Nanobody variants against signal peptidase I

The target is signal peptidase I from [Leptolyngbya] sp. PCC 7376.

Target sequence: MVQISGDSMYPTYRDGTRVLVNLDAYLQKTPESKDVVLALHPFKIGVYIIKRVSHVTDDGRYFVVGDNSFSSSDSRGFGPLRLEKILGRVIETRSHE

Starting nanobody, numbered sequentially along the chain: QVQLVESGGGLVQAGGSLRLSCAASGSTFSIYTLGWYRQAPGKERELVAAISSDDYTYYADSVKGRFTISRDNAKNTVYLQMNSLKPEDTAVYYCNFFDQSRRRGRLYDENYWGKGTPVTVSS

Here is the predicted structure of the unmutated complex.
Amino acid sequence: MVQISGDSMYPTYRDGTRVLVNLDAYLQKTPESKDVVLALHPFKIGVYIIKRVSHVTDDGRYFVVGDNSFSSSDSRGFGPLRLEKILGRVIETRSHE
Amino acid sequence: QVQLVESGGGLVQAGGSLRLSCAASGSTFSIYTLGWYRQAPGKERELVAAISSDDYTYYADSVKGRFTISRDNAKNTVYLQMNSLKPEDTAVYYCNFFDQSRRRGRLYDENYWGKGTPVTVSS
């Protein structure tokens, strides 16, 4: 169980929303477009982020973006993520399809 | 074991420039995110600039346009070019190499710091 902090995934997840993360989701397959992932921030030590995979780049990196277009620090600023930075897939335990 | 040695600090007049260097001993330089932090007296250490293993860069707002981070993997060295220096840039500057990743289900967490190089910008 992971708690969302901040507004970057609004309106999909509000600040304070608790979500489940499948840490085994990517042991045998890779992230796909539209997956919501738990990842390690590439520049900030000890910082975890939750973002949506927008696309996979030609060199096999994962471009992640927040669902809130007005308030998200994501791949548009820090670049796409290596697979090794992606920890798992967020599982929606509520009706947010 | 990775050891980091900073150099290039010193006393400079406002408007001047300095180039900091950080050389790593050990091995495996190419996987790390390389960063420069600074700590002024009485303040917390803050991230100033960072460069990823894929050469993406990050800069604190207070230094954008004035500071440039770069790296030379062949020399295991990261650089911080500091231009248009202000008294507010006075601090001890620390080099940092870190990698936080998950591979084959295992978490790796490596974090190395230099001893720091003092920078004083006089008005």
């Amino acid at each position: 169980m992971v708690q969302i902090s901040g507004d970057s995934m609004y309106p999909t997840y509000r600040d304070g929303t608790r979500v489940l993360v499948n840490l085994d989701a990517y042991l045998q397959k890779t992230p796909e477009s539209k997956d919501v992932v738990l990842a390690l921030h590439p520049f900030k030590i000890g910082v975890y982020i939750i973002k949506r995979v927008s696309h996979v780049t030609d060199d096999g990196r994962y471009f992640v973006v927040g669902d809130n277009s007005f308030s998200s620090s994501d791949s548009r600023g820090f670049g796409p993520l290596r697979l090794e930075k992606i920890l798992g897939r967020v599982i929606e335990t509520r009706s947010h399809e | 074991q990775v050891q980091l040695v900073e150099s290039g600090g010193g006393l400079v007049q406002a408007g001047g420039s300095l180039r900091l260097s950080c050389a790593a001993s050990g091995s495996t330089f190419s996987i790390y995110t390389l960063g420069w932090y600074r700590q002024a007296p009485g303040k917390e250490r803050e991230l100033v600039a960072a460069i990823s293993s894929d050469d993406y860069t990050y800069y604190a707002d207070s230094v954008k346009g004035r500071f440039t981070i770069s790296r030379d993997n062949a020399k295991n060295t990261v650089y911080l070019q500091m231009n248009s220096l202000k008294p507010e840039d006075t601090a001890v500057y620390y080099c940092n190499f870190f990698d936080q990743s998950r591979r084959r289900g295992r978490l790796y967490d490596e974090n190395y710091w230099g001893k720091g190089t003092p920078v004083t910008v006089s008005s």

All structures and binding effects described here come from computation, and none has been measured.

1. I31R+S53D alters CDR1 and CDR2. Binder I31 has no stable contact, while S53 hydrogen-bonds to target R82. The variant scores above the starting design and becomes the parent. D53 now forms a salt bridge with R82, which plausibly outweighs the arrival of positively charged R31 near the same arginine, although neither change is tested alone.

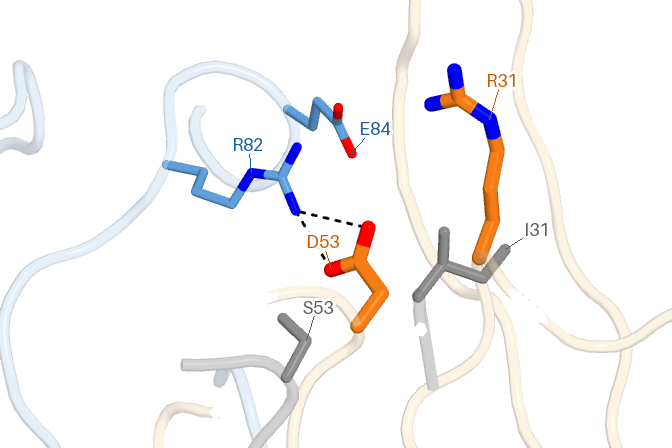
I31R and S53D with target R82 and E84; in close-ups, old side chains are gray, new ones orange and target residues blue. These views use one predicted model apiece and draw its polar contacts as dashes; a bond that most other predictions lack is treated as absent in the text.

2. A50F replaces a CDR2 alanine that packs against target F43. This variant scores far below the parent and is dropped. No reliable binding arrangement is predicted, probably because a phenyl ring needs the space that F43 occupies.

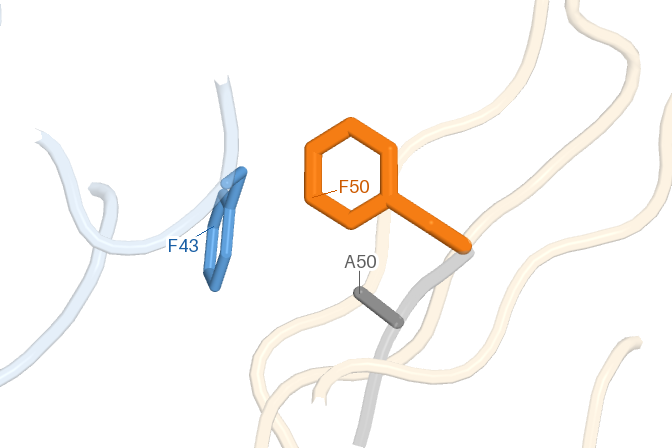
A50F beside target F43.

3. I51K+G105T involves two peripheral residues: I51 in CDR2 grazes target F43, and G105 in CDR3 grazes target L27. The pair scores below the parent and is not kept. T105 packs against L27 and K51 stays marginal, but binder Y58 loses target K44 and F78. An indirect disturbance of CDR2 may be responsible.

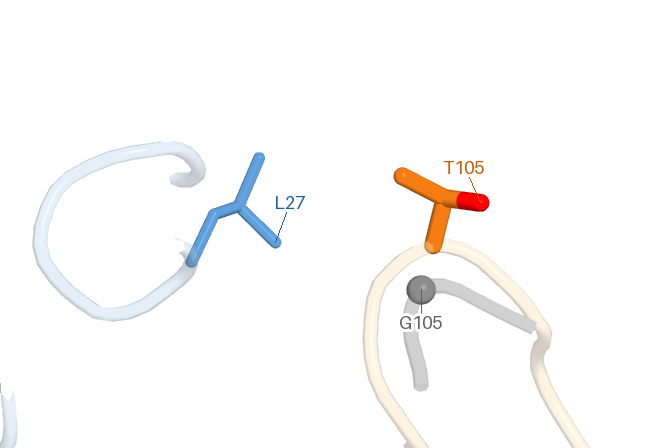
G105T beside target L27.

4. Y56W+Y58P exchanges both CDR2 tyrosines. Y56 rests on target R61 and P80, and Y58 on target F43, K44 and F78. Scoring far below the parent, the variant is discarded. W56 spreads over F43 and G77 to P80, but P58 retains only F43, and binder D54 loses its salt bridge to target R82. Proline removes a ring and may also distort the strand.

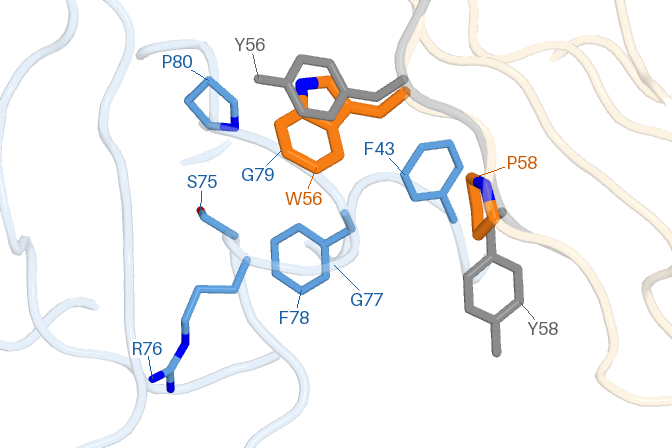
Y56W and Y58P with target F43 and S75 to P80, the old binder superposed on the new pose.

5. Y58R+F98D substitutes Y58, which contacts target F43, K44 and F78, and CDR3 residue F98, which lies against target F43 and I45. The result scores far below the parent, which is retained. The complex can no longer be modelled with confidence. Putting charges in place of two rings likely deprives F43 of its nonpolar surroundings.

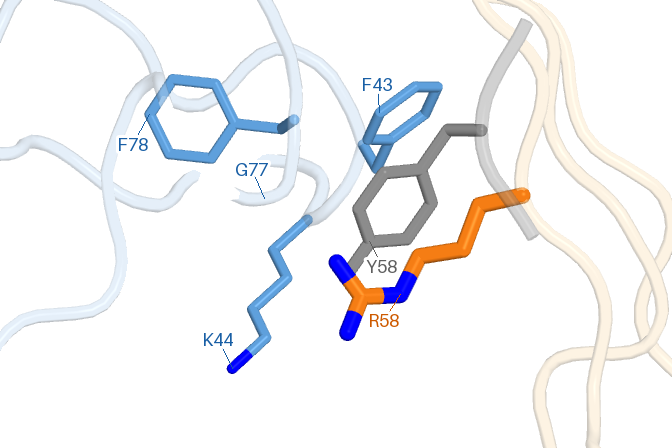
Y58R with target F43, K44, G77 and F78.

6. A50V+N111K changes A50, which touches target F43, and N111 in CDR3, which touches target I45. It scores far below the parent and is set aside. Both new residues keep these partners, but framework residue L47 of the binder loses F43. Given variant 2, crowding by the branched valine is the likelier cause, though it is not isolated.

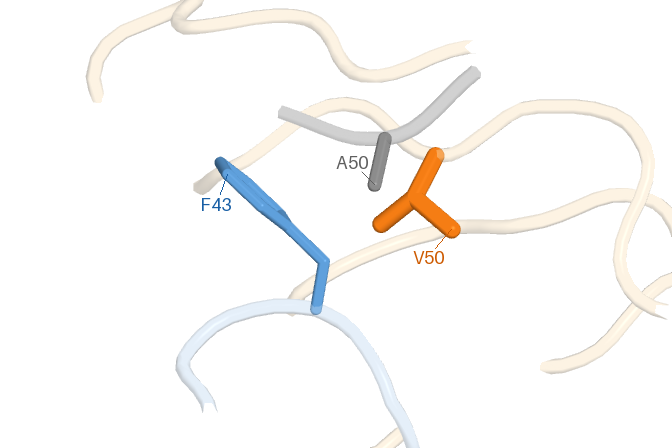
A50V beside target F43.

7. I51L+Y58T combines a conservative swap at I51, at the fringe of target F43, with replacement of the tyrosine spanning target F43, K44 and F78. The parent stays, as the variant scores below it. L51 remains marginal, and T58 reaches only F43. Threonine probably covers this surface less well than a ring does.

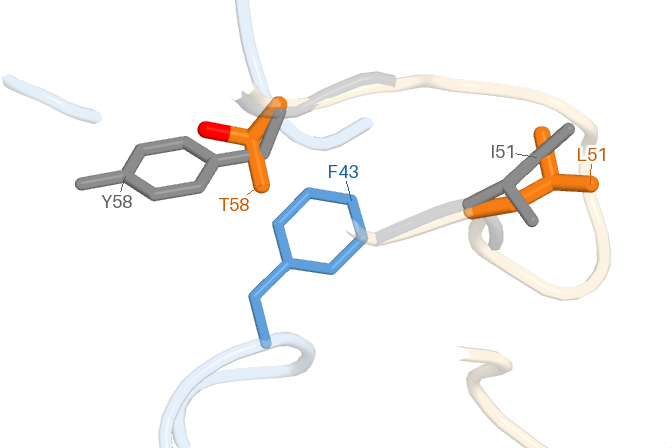
Y58T and I51L with target F43, the old binder superposed on the new pose.

8. D54N+Y56S acts on CDR2, where D54 forms salt bridges with target R61 and R82, and Y56 packs against target R61 and P80. This combination scores below the parent and goes no further. N54 hydrogen-bonds to the P80 backbone, while S56 merely brushes target F43, F78 and G79. Losing charge pairing and ring packing together is the likely cost.

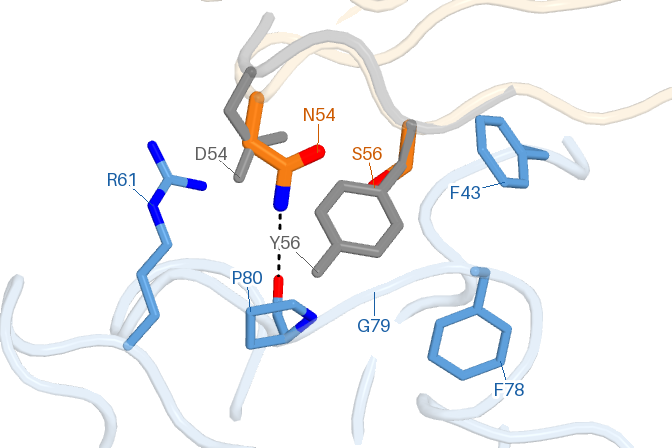
Y56S and D54N with target F43, R61 and F78 to P80, the old binder superposed on the new pose.

9. Y58F+N96R removes the hydroxyl from Y58, the partner of target F43, K44 and F78, and lengthens CDR3 residue N96, which skims target I45. The variant scores level with the parent and is not adopted. F58 packs against F43 alone, and R96 against I45. The hydroxyl appears dispensable, unless the arginine compensates for it.

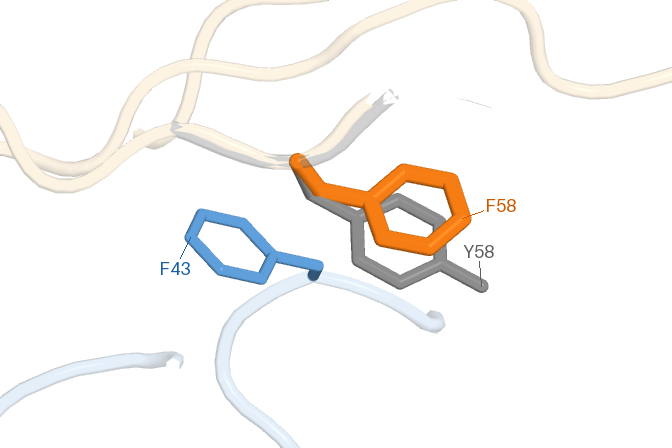
Y58F with target F43, the old binder superposed on the new pose.

10. Y58S+Q100G shortens two side chains. Y58 covers target F43, K44 and F78, while Q100 in CDR3 touches target I45 and hydrogen-bonds to the G46 backbone and, through its own backbone, to K85. The variant scores below the parent and is abandoned. S58 keeps only F43, and G100 only the K85 bond. Reduced packing at either site could account for this.

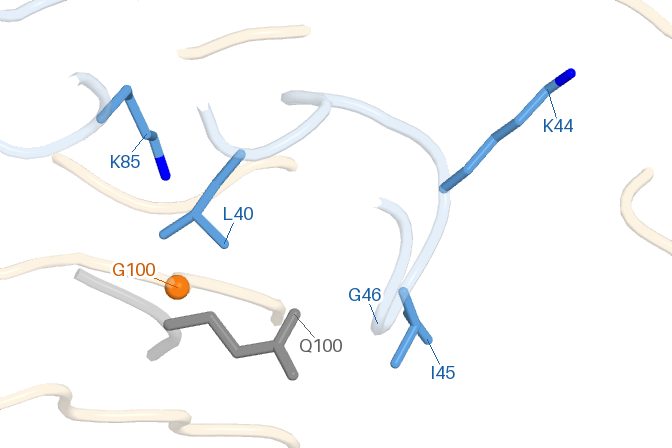
Q100G with target L40, K44, I45, G46 and K85.

11. F98L alone replaces the ring lying against target F43 and I45. It scores below the parent, so phenylalanine stays. L98 holds I45 but loses F43, and binder N111 also loses I45. Nonpolar character seems insufficient here without the reach and flat face of the ring.

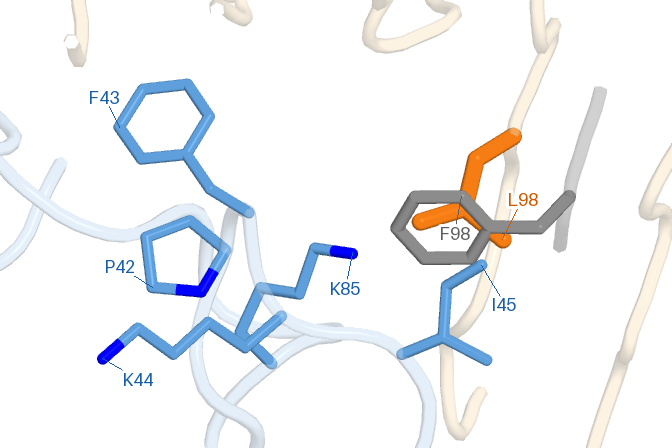
F98L with target P42 to I45 and K85.

12. A50Y+Y58I changes two neighbors of target F43, of which Y58 also meets target K44 and F78. The variant scores far below the parent and is rejected. Prediction yields no dependable pose. As with the other enlargements of A50, lack of room beside F43 is a plausible explanation, possibly compounded by losing the ring at 58.

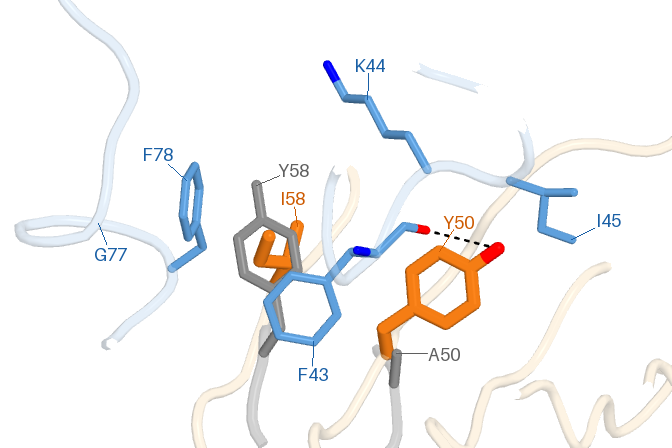
Y58I and A50Y with target F43, K44, I45, G77 and F78.

13. R102K concerns a CDR3 arginine that hydrogen-bonds to the backbones of target L23 and L87, packs against L87 and makes a backbone-to-backbone bond with target E84. The variant scores about the same as the parent, and arginine is kept. K102 reproduces these contacts, suggesting that either long, positive side chain can serve the backbone carbonyls.

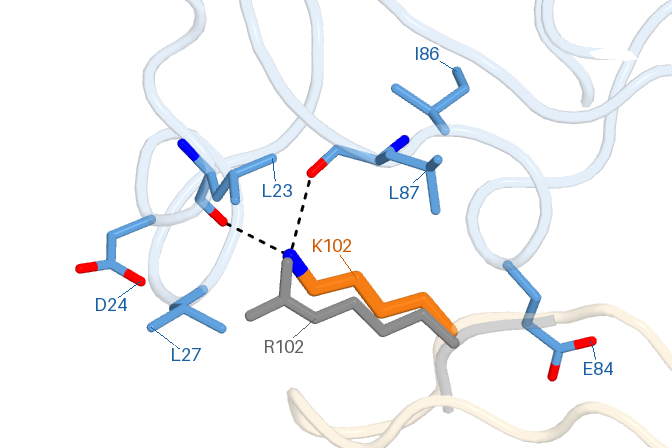
R102K with target L23, D24, L27, E84, I86 and L87.

14. D99N neutralizes a CDR3 aspartate that formed a salt bridge with target K85 in the starting design but has no stable contact in the parent. The variant scores above the parent and replaces it. N99 hydrogen-bonds to K85. Elsewhere, binder T33 regains a bond to the target P42 backbone, while binder D54 loses its salt bridge to target R82. An amide may suit this site because it can bond without the cost of burying a poorly paired charge.

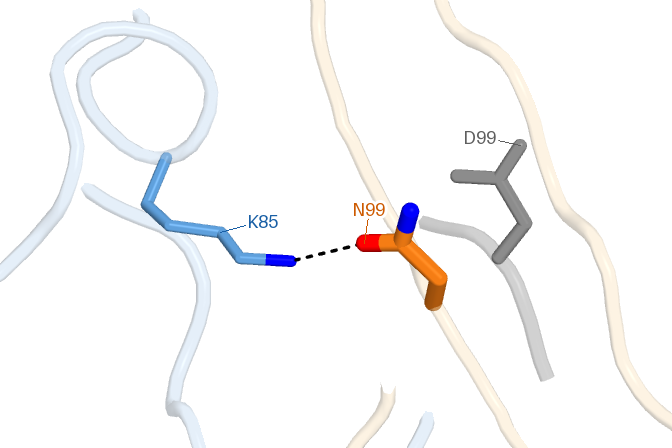
D99N beside target K85.

15. T57Q+F98L pairs a change at CDR2 residue T57, which lightly touches target F43 and G77, with replacement of F98, the contact for target F43 and I45. This variant scores below the new parent and is not carried forward. Q57 only grazes G77, and L98 again misses F43. Variant 11 suggests that the leucine is enough to explain the decline.

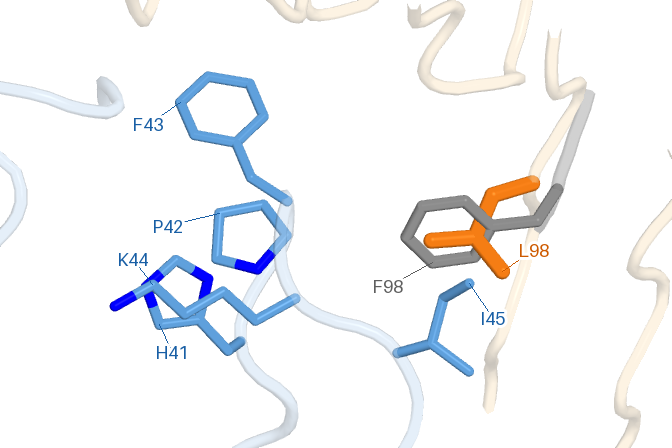
F98L with target H41 to I45.

16. Y56L+T57F alters Y56, now lying along target F78, G79 and P80, and T57, at the edge of target F43 and G77. The parent is retained, with the variant scoring far below it. L56 trades F78 for F43, F57 makes little contact, and binder R31 loses its contacts with target R82 and E84. These distant losses suggest a shifted binder, but cannot be assigned to either change.

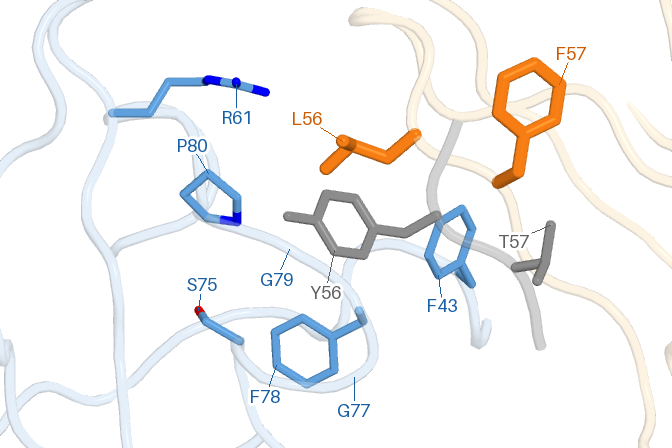
Y56L and T57F with target F43, R61, S75 and G77 to P80.

17. D54Y+Y56H replaces D54, which pairs with target R61 but sits near the like-charged target D59, and Y56, which packs along target F78 to P80. It scores on a par with the parent and is not taken up. Y54 hydrogen-bonds to D59 and packs against R61 and P80, while H56 bonds to the target G77 backbone and keeps F78 and G79. New contacts and relieved repulsion may offset the lost salt bridge.

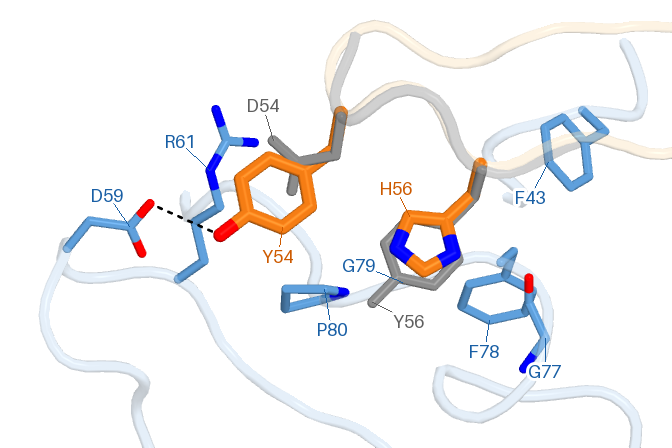
Y56H and D54Y with target F43, D59, R61 and G77 to P80.

18. Q100T shortens a residue that packs against target L40, bonds to the target G46 backbone and uses its own backbone to bond to target K85. The variant scores much as the parent does, and glutamine remains. T100 preserves the L40 and K85 contacts, so the bond to G46 appears to contribute little.

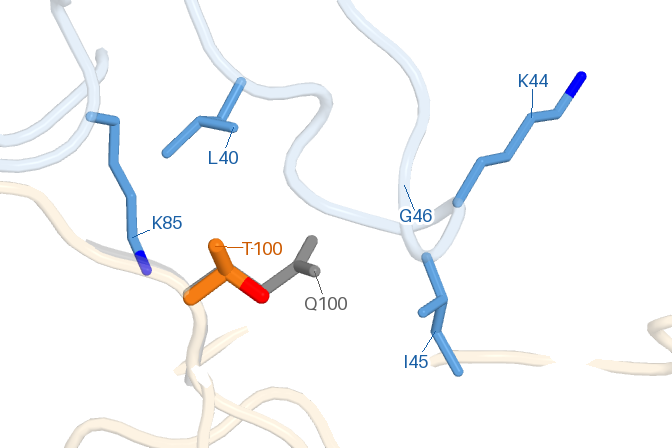
Q100T with target L40, K44, I45, G46 and K85.

19. S101Y+N111R enlarges two CDR3 residues: S101, which packs against target E84, and N111, now only brushing target I45. The variant scores above the parent and succeeds it. Y101 stays on E84, R111 packs against I45, and binder R103 gains a salt bridge with E84. Fuller packing and this charge pair probably help, though the two changes are not separated.

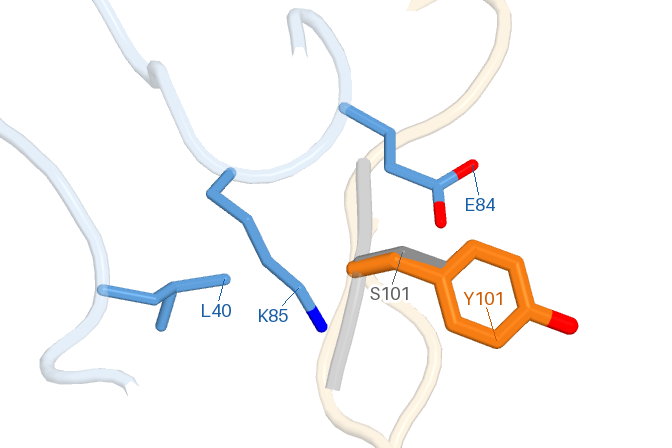
S101Y with target L40, E84 and K85.

Variant 19 is the best design overall. It carries I31R+S53D+D99N+S101Y+N111R, scores far above the starting design and has a confidently predicted interface.

Final sequence: QVQLVESGGGLVQAGGSLRLSCAASGSTFSRYTLGWYRQAPGKERELVAAISDDDYTYYADSVKGRFTISRDNAKNTVYLQMNSLKPEDTAVYYCNFFNQYRRRGRLYDERYWGKGTPVTVSS

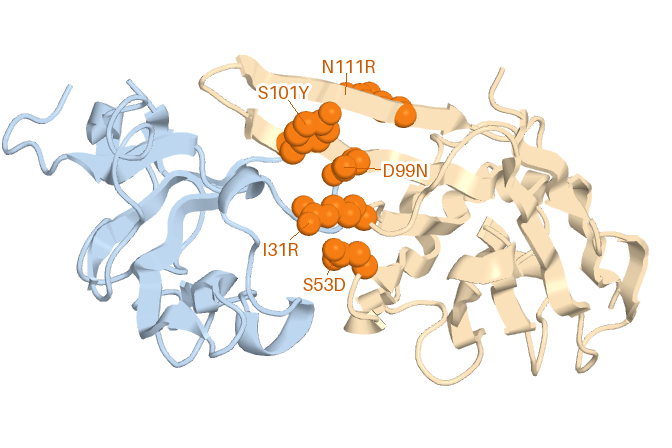
The final complex, with the target pale blue, the binder pale orange and side chains that differ from the start shown as orange spheres.

The predictions favor a binder that closely surrounds the target loop bearing F43 and I45. This calls for alanine at binder position 50, phenylalanine at 98 and an aromatic ring at 58. At 56, tyrosine fits along target F78 to P80, and histidine is tolerated together with Y54. Target R61 and R82 are met by binder aspartates at 54 and 53, although the charge at 54 seems replaceable.

In CDR3, the predictions prefer asparagine to aspartate at 99, beside target K85. They accept glutamine or threonine at 100, and arginine or lysine at 102 facing the backbones of target L23 and L87. Binder Y101 against target E84 and R111 against target I45 are favored as a pair. The changes to avoid, judging mostly from paired variants, are added bulk at 50, leucine at 98 and loss of the ring at 56 or 58.